User: The target is a DUF982 domain-containing protein from the Rhizobium/Agrobacterium group: MQTSWQKPVRVAFGHLGTEVINGPFEALALLTDRWPDMRGPHFVKARSACRAALDGRRTPEEARQHFEQAVSEAQLHLN

The starting nanobody, numbered sequentially along its chain, is: QVQLQESGGGLVQPGGSLRLSCSASGSIYSFFRMGWYRQALGKQRELVANISYSGSANYIDSVKGRFTISRDNAKNMVYLQMNSLKPEDTAVYFCNAKQLTLGPNFEVKTYWGQGTQVTVSS

Computed backbone of the complex, before any changes:
């Protein structure tokens, strides 16, 4: 699973620090491991798109777009 | 069954160096995060450093500039280069790895090694 994004996504957990996410594998891991309990439609789409990118059914950049939307939905973007 | 095995611990004088290694066996899945924790006598286990699959490293303040974490994804190895060692670095060092399984359900599993002793004494 050697897919990566040309530009990483930074995810901010407040005082818990910032994660640098470089592709669908790391994104899916973060969505599974540390995602807040408030799980909206963009969380669902991001999880599906990241899995699809790992399976070769979607592009890595399509998954990136959905992941960014999930980060914004969860309010985990940098201020 | 995933097993983590540490090596490279030992006794060293202050200012000395050690390189810890940890190998992970028993899995076909990649580890999205690997790292090192330590536990000094009478204290709680604390994070020392971790590193993501893509190589993004984090360190606690007390080891920044002295310790370097790295990993080899092809071999499922993680390393901790410890330079300028101080008596307060004396602890059992534990390897940690987090795995994402991509079966019908996504699961995160966390694994620990048995630990390796690092003693810094004059």
């Amino acid at each position: 699973m050697q897919t990566s994004w040309q530009k990483p996504v930074r995810v901010a957990f407040g005082h818990l620090g910032t994660e640098v996410i470089n592709g669908p594998f790391e994104a899916l891991a973060l969505l599974t491991d540390r995602w807040p309990d408030m799980r909206g439609p963009h969380f669902v789409k991001a999880r599906s798109a990241c899995r699809a990118a790992l399976d070769g059914r979607r592009t890595p950049e399509e998954a990136r777009q959905h992941f960014e939307q999930a980060v914004s939905e969860a309010q985990l973007h940098l201020n | 069954q995933v097993q983590l095995q540490e090596s490279g611990g030992g006794l060293v004088q202050p200012g000395g160096s050690l390189r810890l290694s940890c190998s992970a066996s028993g899995s076909i899945y990649s580890f999205f995060r690997m790292g090192w924790y330590r536990q000094a006598l009478g204290k709680q286990r604390e994070l020392v450093a971790n590193i993501s699959y893509s190589g993004s490293a984090n360190y606690i303040d007390s080891v920044k500039g002295r310790f370097t974490i790295s990993r080899d994804n092809a071999k499922n190895m993680v390393y901790l280069q410890m330079n300028s060692l101080k008596p307060e670095d004396t602890a059992v060092y534990f390897c940690n790895a987090k795995q994402l399984t991509l079966g019908p359900n996504f699961e995160v599993k966390t694994y620990w090694g048995q630990g390796t002793q690092v003693t810094v004494s004059s």

Every structure and binding outcome here is a computed prediction, not a measurement.

With glycine in place of the binder's Ser54 and phenylalanine in place of Leu102, which way does binding move?

Advisor: Downward: predicted binding deteriorates. Ser54, in CDR2, hydrogen-bonds to the target's Asn22 and Glu26, while glycine keeps only a backbone bond to Glu26. In CDR3, Phe102 loses leucine's backbone bond to target Arg51 and just grazes target Leu28. Either loss could be responsible.

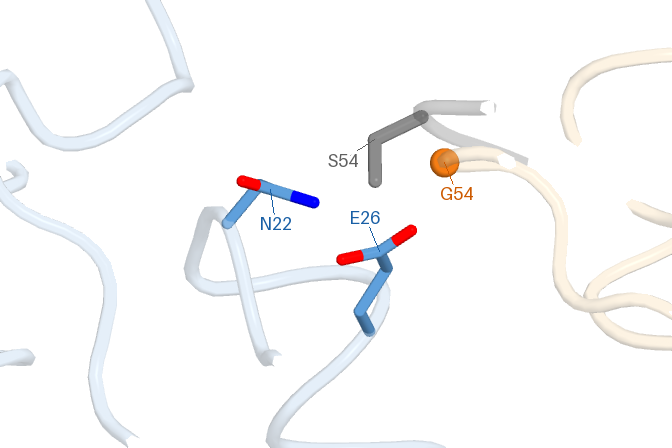
Glycine in place of Ser54 beside target Asn22 and Glu26, with the old side chain gray, the new orange and the target blue. Each close-up shows one of several predicted models, with close polar atoms joined by dashes; the text counts only contacts that most of the models share.

User: Does leucine in place of Ser30, with lysine in place of Leu100, reduce affinity?

Advisor: Yes, predicted affinity falls sharply, and no reliable complex emerges. Ser30, in CDR1, rests against target Phe25, and Leu100 nestles among the target's helical Phe25, Leu28, Ala29 and Thr32. Burying a charge on that largely nonpolar patch is the likelier problem.

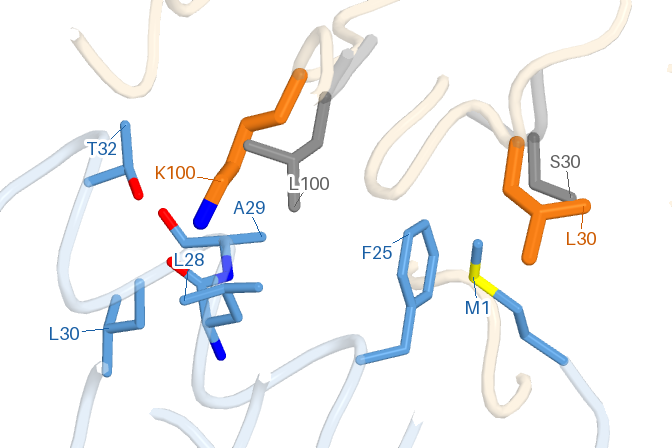
Lysine for Leu100 and leucine for Ser30, overlaid on the earlier pose near target Phe25, Leu28, Ala29 and Thr32.

User: Does histidine in place of Leu100, with glycine in place of Glu107, give better affinity than the running best?

Advisor: No, far poorer predicted affinity, with no dependable pose. Glu107 only brushes target Thr32, so suspicion falls on histidine, whose polar ring probably suits Leu100's greasy site badly.

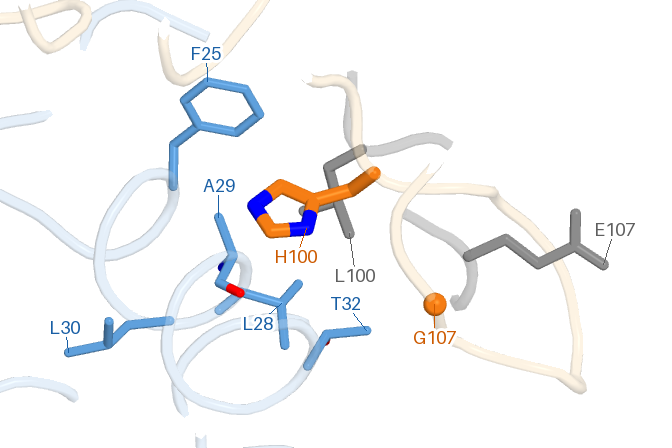
Histidine for Leu100 and glycine for Glu107, overlaid on the earlier pose near target Phe25, Leu28 and Thr32.

User: I'm considering ordering proline in place of Ser30 with valine in place of Phe106. Better or worse?

Advisor: Neither; predicted binding is about the same. Proline keeps the contact with target Phe25. The smaller Val106, in CDR3, still meets target Leu28 and Arg51 but trades Arg47 for Thr32, while binder Lys98 settles against target Asp33. The starting design remains the running best.

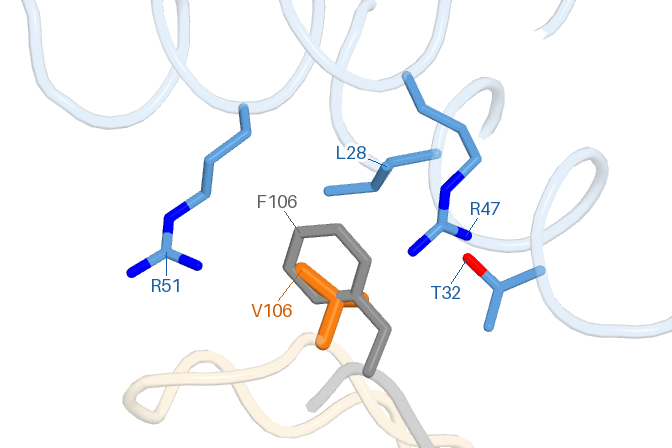
Valine in place of Phe106, with target Leu28, Thr32, Arg47 and Arg51.

User: Which direction does histidine in place of Ser52, with serine in place of Leu102, take binding?

Advisor: Steeply downward in the prediction, leaving no trustworthy pose. Ser52 hardly reaches target Glu26, and Leu102 bonds to target Arg51 through its backbone, which serine could also do. These contacts don't explain the drop.

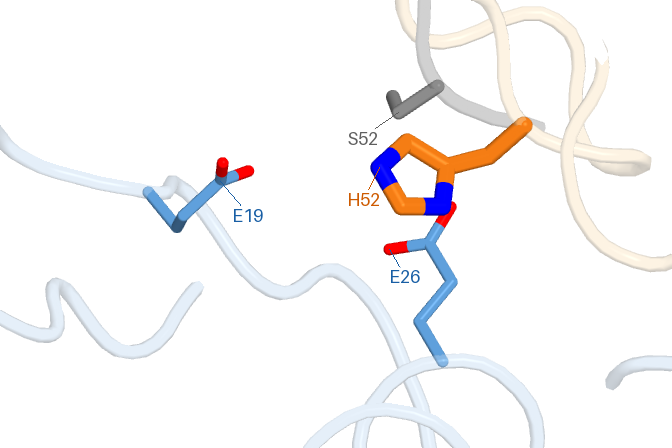
Histidine in place of Ser52, with target Glu19 and Glu26.

User: Does glycine in place of both Ser54 and Asn105 weaken binding?

Advisor: Yes, it is predicted to. Position 105, in CDR3, makes no lasting contact before or after. Gly54 again gives up serine's side-chain bonds to target Asn22 and Glu26, the likelier cost.

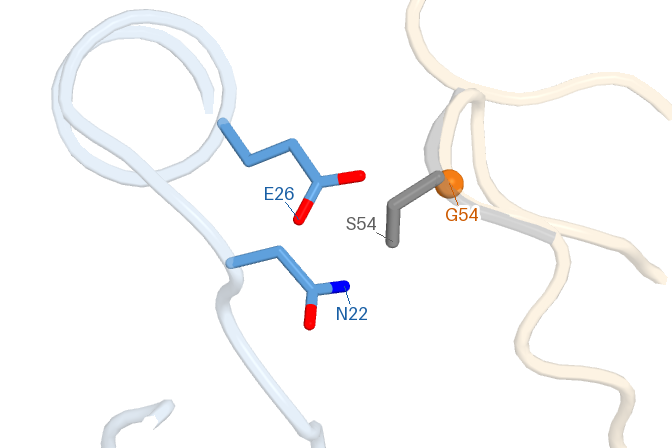
Glycine in place of Ser54, with target Asn22 and Glu26.

User: Does tyrosine in place of Phe32, with asparagine in place of Lys98, beat the running best?

Advisor: No, expected affinity is much poorer, and the pose becomes uncertain. Binder Phe32 lies against target Phe25, Ala29 and Asp33, where an added hydroxyl may not fit. Neutral asparagine cannot reproduce Lys98's salt bridge to Asp33. The two effects can't be separated.

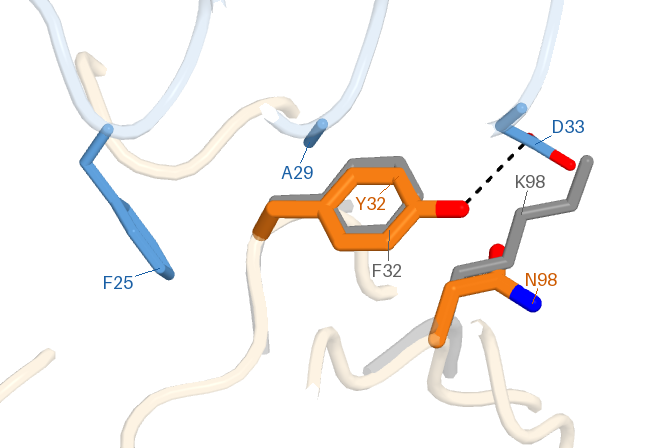
Tyrosine for Phe32 and asparagine for Lys98, with target Phe25, Ala29 and Asp33.

User: If I order glutamine in place of Ser54 with tryptophan in place of Gly103, should I expect better or worse binding?

Advisor: Much worse, by prediction, with no convincing complex. Glutamine may be too long for serine's spot beside target Asn22 and Glu26. Tryptophan adds bulk and restricts the CDR3 backbone where glycine skims target Arg51.

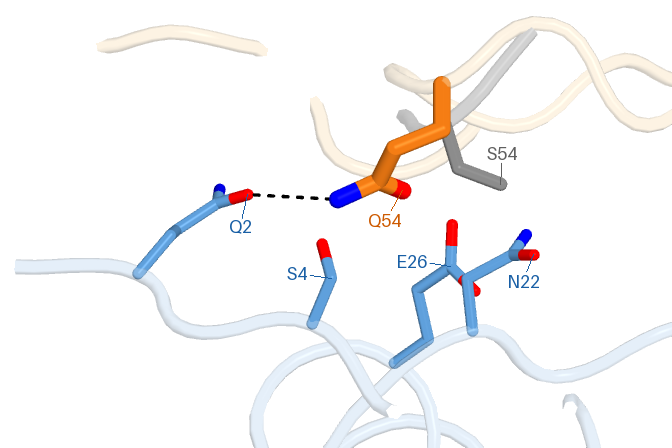
Glutamine in place of Ser54, with target Asn22 and Glu26.

User: Which way does binding go with arginine in place of Ser54 and aspartate in place of Glu107?

Advisor: Far downward, as modelled, and no pose is credible. Aspartate preserves the charge at a position that scarcely meets target Thr32. Arginine could in principle pair with target Glu26, but its length may crowd the site, as glutamine's might.

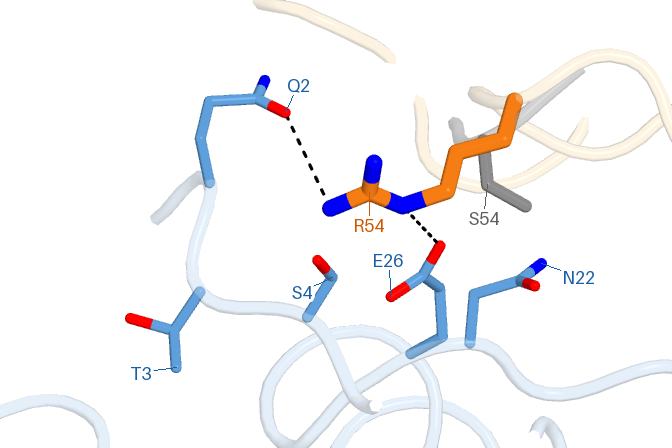
Arginine in place of Ser54, with target Asn22 and Glu26.

User: Does phenylalanine in place of Leu102, with valine in place of Phe106, lower affinity?

Advisor: No, it raises predicted affinity, and this becomes the running best. Phe102 gives up the backbone bond to target Arg51 but lies against target Leu28 and Leu54, good nonpolar partners for a ring. Val106 keeps Leu28 and Arg51, losing Arg47. Neither swap brought a gain in its earlier pairing, so valine may be making room for the ring.

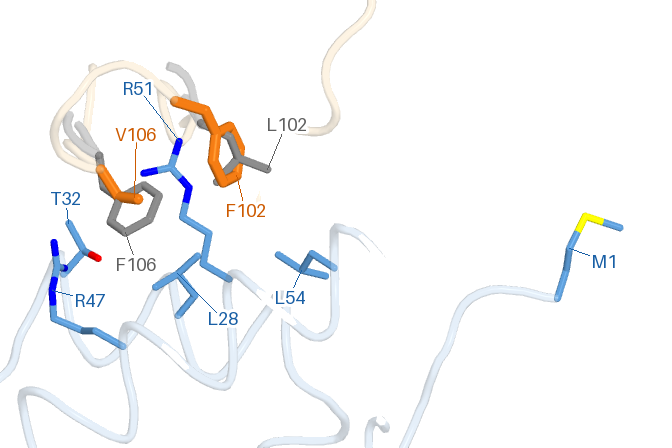
Valine for Phe106 and phenylalanine for Leu102, with target Leu28, Arg47, Arg51 and Leu54.

User: Does proline in place of Ser30, with glycine in place of Glu107, improve on that running best?

Advisor: Yes, computed affinity is better, and both swaps carry forward. Pro30 still touches target Phe25, Gly107 still just brushes target Thr32, and binder Tyr53 gains contact with target Glu26. Proline may stiffen CDR1, or glycine may ease CDR3, but the contacts don't settle it. Glycine's tolerance here further implicates histidine in the earlier Leu100 step.

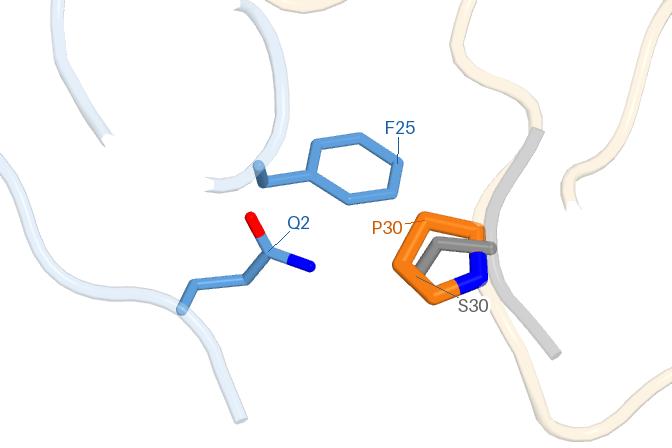
Proline in place of Ser30, with target Gln2 and Phe25.

User: I'm weighing tryptophan in place of Arg33, arginine in place of Gly107 and leucine in place of Val108. Better or worse?

Advisor: Far worse in the prediction, with no reliable placement. Binder Arg33, in CDR1, forms a salt bridge with target Glu19, despite the like charge of target Arg34 nearby. Tryptophan cannot make that bridge. Leucine may also crowd Val108's seat on target Thr32 and Asp33, and Arg107 adds bulk and charge near Thr32.

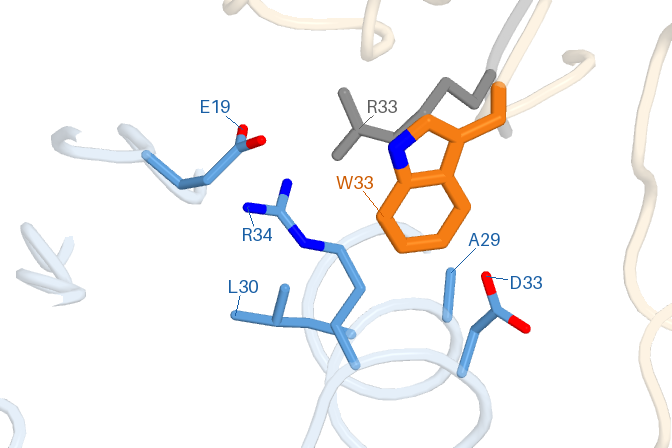
Tryptophan in place of Arg33, with target Glu19, Asp33 and Arg34.

User: Which way does glycine in place of Ser54, with arginine in place of Lys98, shift binding?

Advisor: There is no real predicted shift, so neither swap is kept. Arginine maintains the salt bridge to target Asp33. Gly54 loses its hold on target Asn22 and Glu26, but binder Ser56 now meets target Glu19 and hydrogen-bonds to the backbone of Val20, which may compensate.

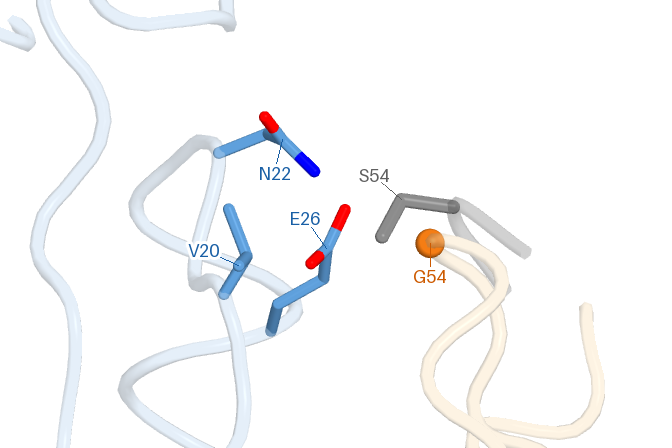
Glycine in place of Ser54, with target Val20, Asn22 and Glu26.

User: Does glycine in place of Ser54 and Asn105, with asparagine in place of Ser56, reduce affinity?

Advisor: No, predicted affinity rises, making this the running best. Ser56 only grazed target Val20, whereas Asn56 rests against Glu19 and hydrogen-bonds to Val20's backbone; an amide suits such an exposed strand. Gly54 lets go of Asn22 and Glu26, perhaps allowing CDR2 to shift, and position 105 stays marginal to Arg51. The two glycines fared worse earlier, which points toward Asn56, though the rest of the binder has also changed.

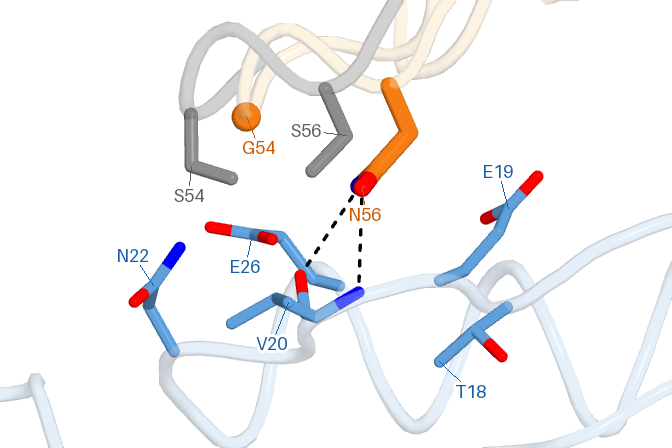
Glycine for Ser54 and asparagine for Ser56, with target Glu19, Val20, Asn22 and Glu26.

User: Does glutamine in place of both Gly54 and Asn56, with glutamate in place of Gly107, give better affinity?

Advisor: No, predicted affinity is far poorer, with no settled pose. Glutamate was tolerated at 107 originally, so the CDR2 swaps look more suspect. Position 54 again receives a long side chain near target Asn22 and Glu26, and Gln56 may overshoot the bond to Val20.

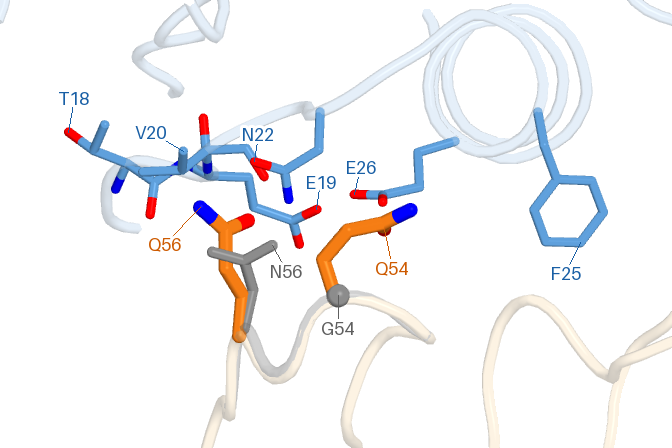
Glutamine for Gly54 and Asn56, overlaid on the earlier pose near target Glu19, Val20, Asn22 and Glu26.

User: Would an order with serine in place of Tyr29 and glycine in place of Pro104 bind better or worse?

Advisor: Neither; predicted binding is about level, and the running best stands. Ser29 loses tyrosine's contact with target Phe25, Gly104 loses a faint touch on target Arg51, and binder Gly103's backbone bond to Arg51 disappears. The contacts don't explain why this costs so little.

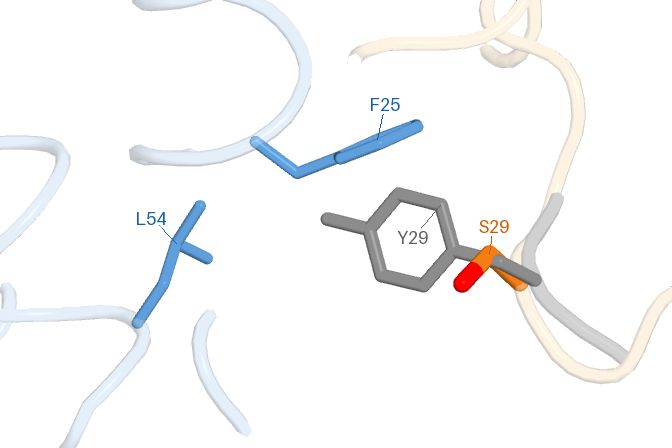
Serine in place of Tyr29, with target Phe25 and Leu54.

User: Which design is best overall, and what does this target want?

Advisor: The best carries Pro30, Gly54, Asn56, Phe102, Gly105, Val106 and Gly107, and is predicted to bind far better than the start, with a confidently modelled interface: QVQLQESGGGLVQPGGSLRLSCSASGSIYPFFRMGWYRQALGKQRELVANISYGGNANYIDSVKGRFTISRDNAKNMVYLQMNSLKPEDTAVYFCNAKQLTFGPGVGVKTYWGQGTQVTVSS

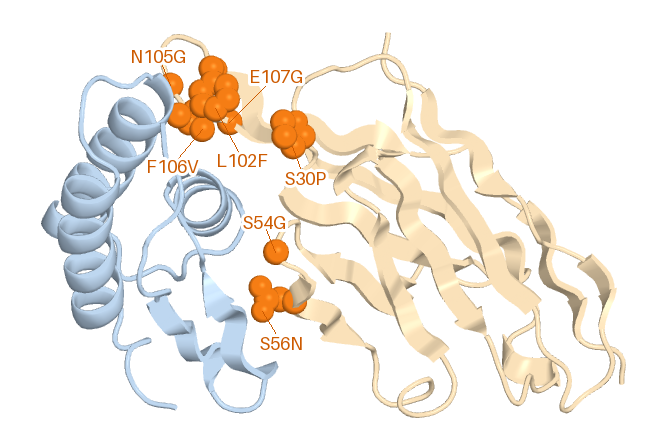
The whole final complex, with the target pale blue, the binder pale orange and the changed side chains as orange spheres.

The predictions favor nonpolar cover for the target's helices. Binder Leu100 sits on Phe25, Leu28, Ala29 and Thr32, while binder Pro30, Phe32 and Tyr53 surround Phe25. A ring at binder position 102, paired with the smaller valine at 106, covers target Leu28, Arg51 and Leu54.

Around that core, they favor positive side chains: binder Arg33 for target Glu19, and lysine or arginine at 98 for target Asp33. In CDR2, they favor a small residue at 54, with glycine faring best alongside an Asn56 that reaches the backbone of target Val20.

They disfavor polar or charged residues at 100, long side chains at 54 and loss of either salt bridge, although each of those swaps was tried only alongside others.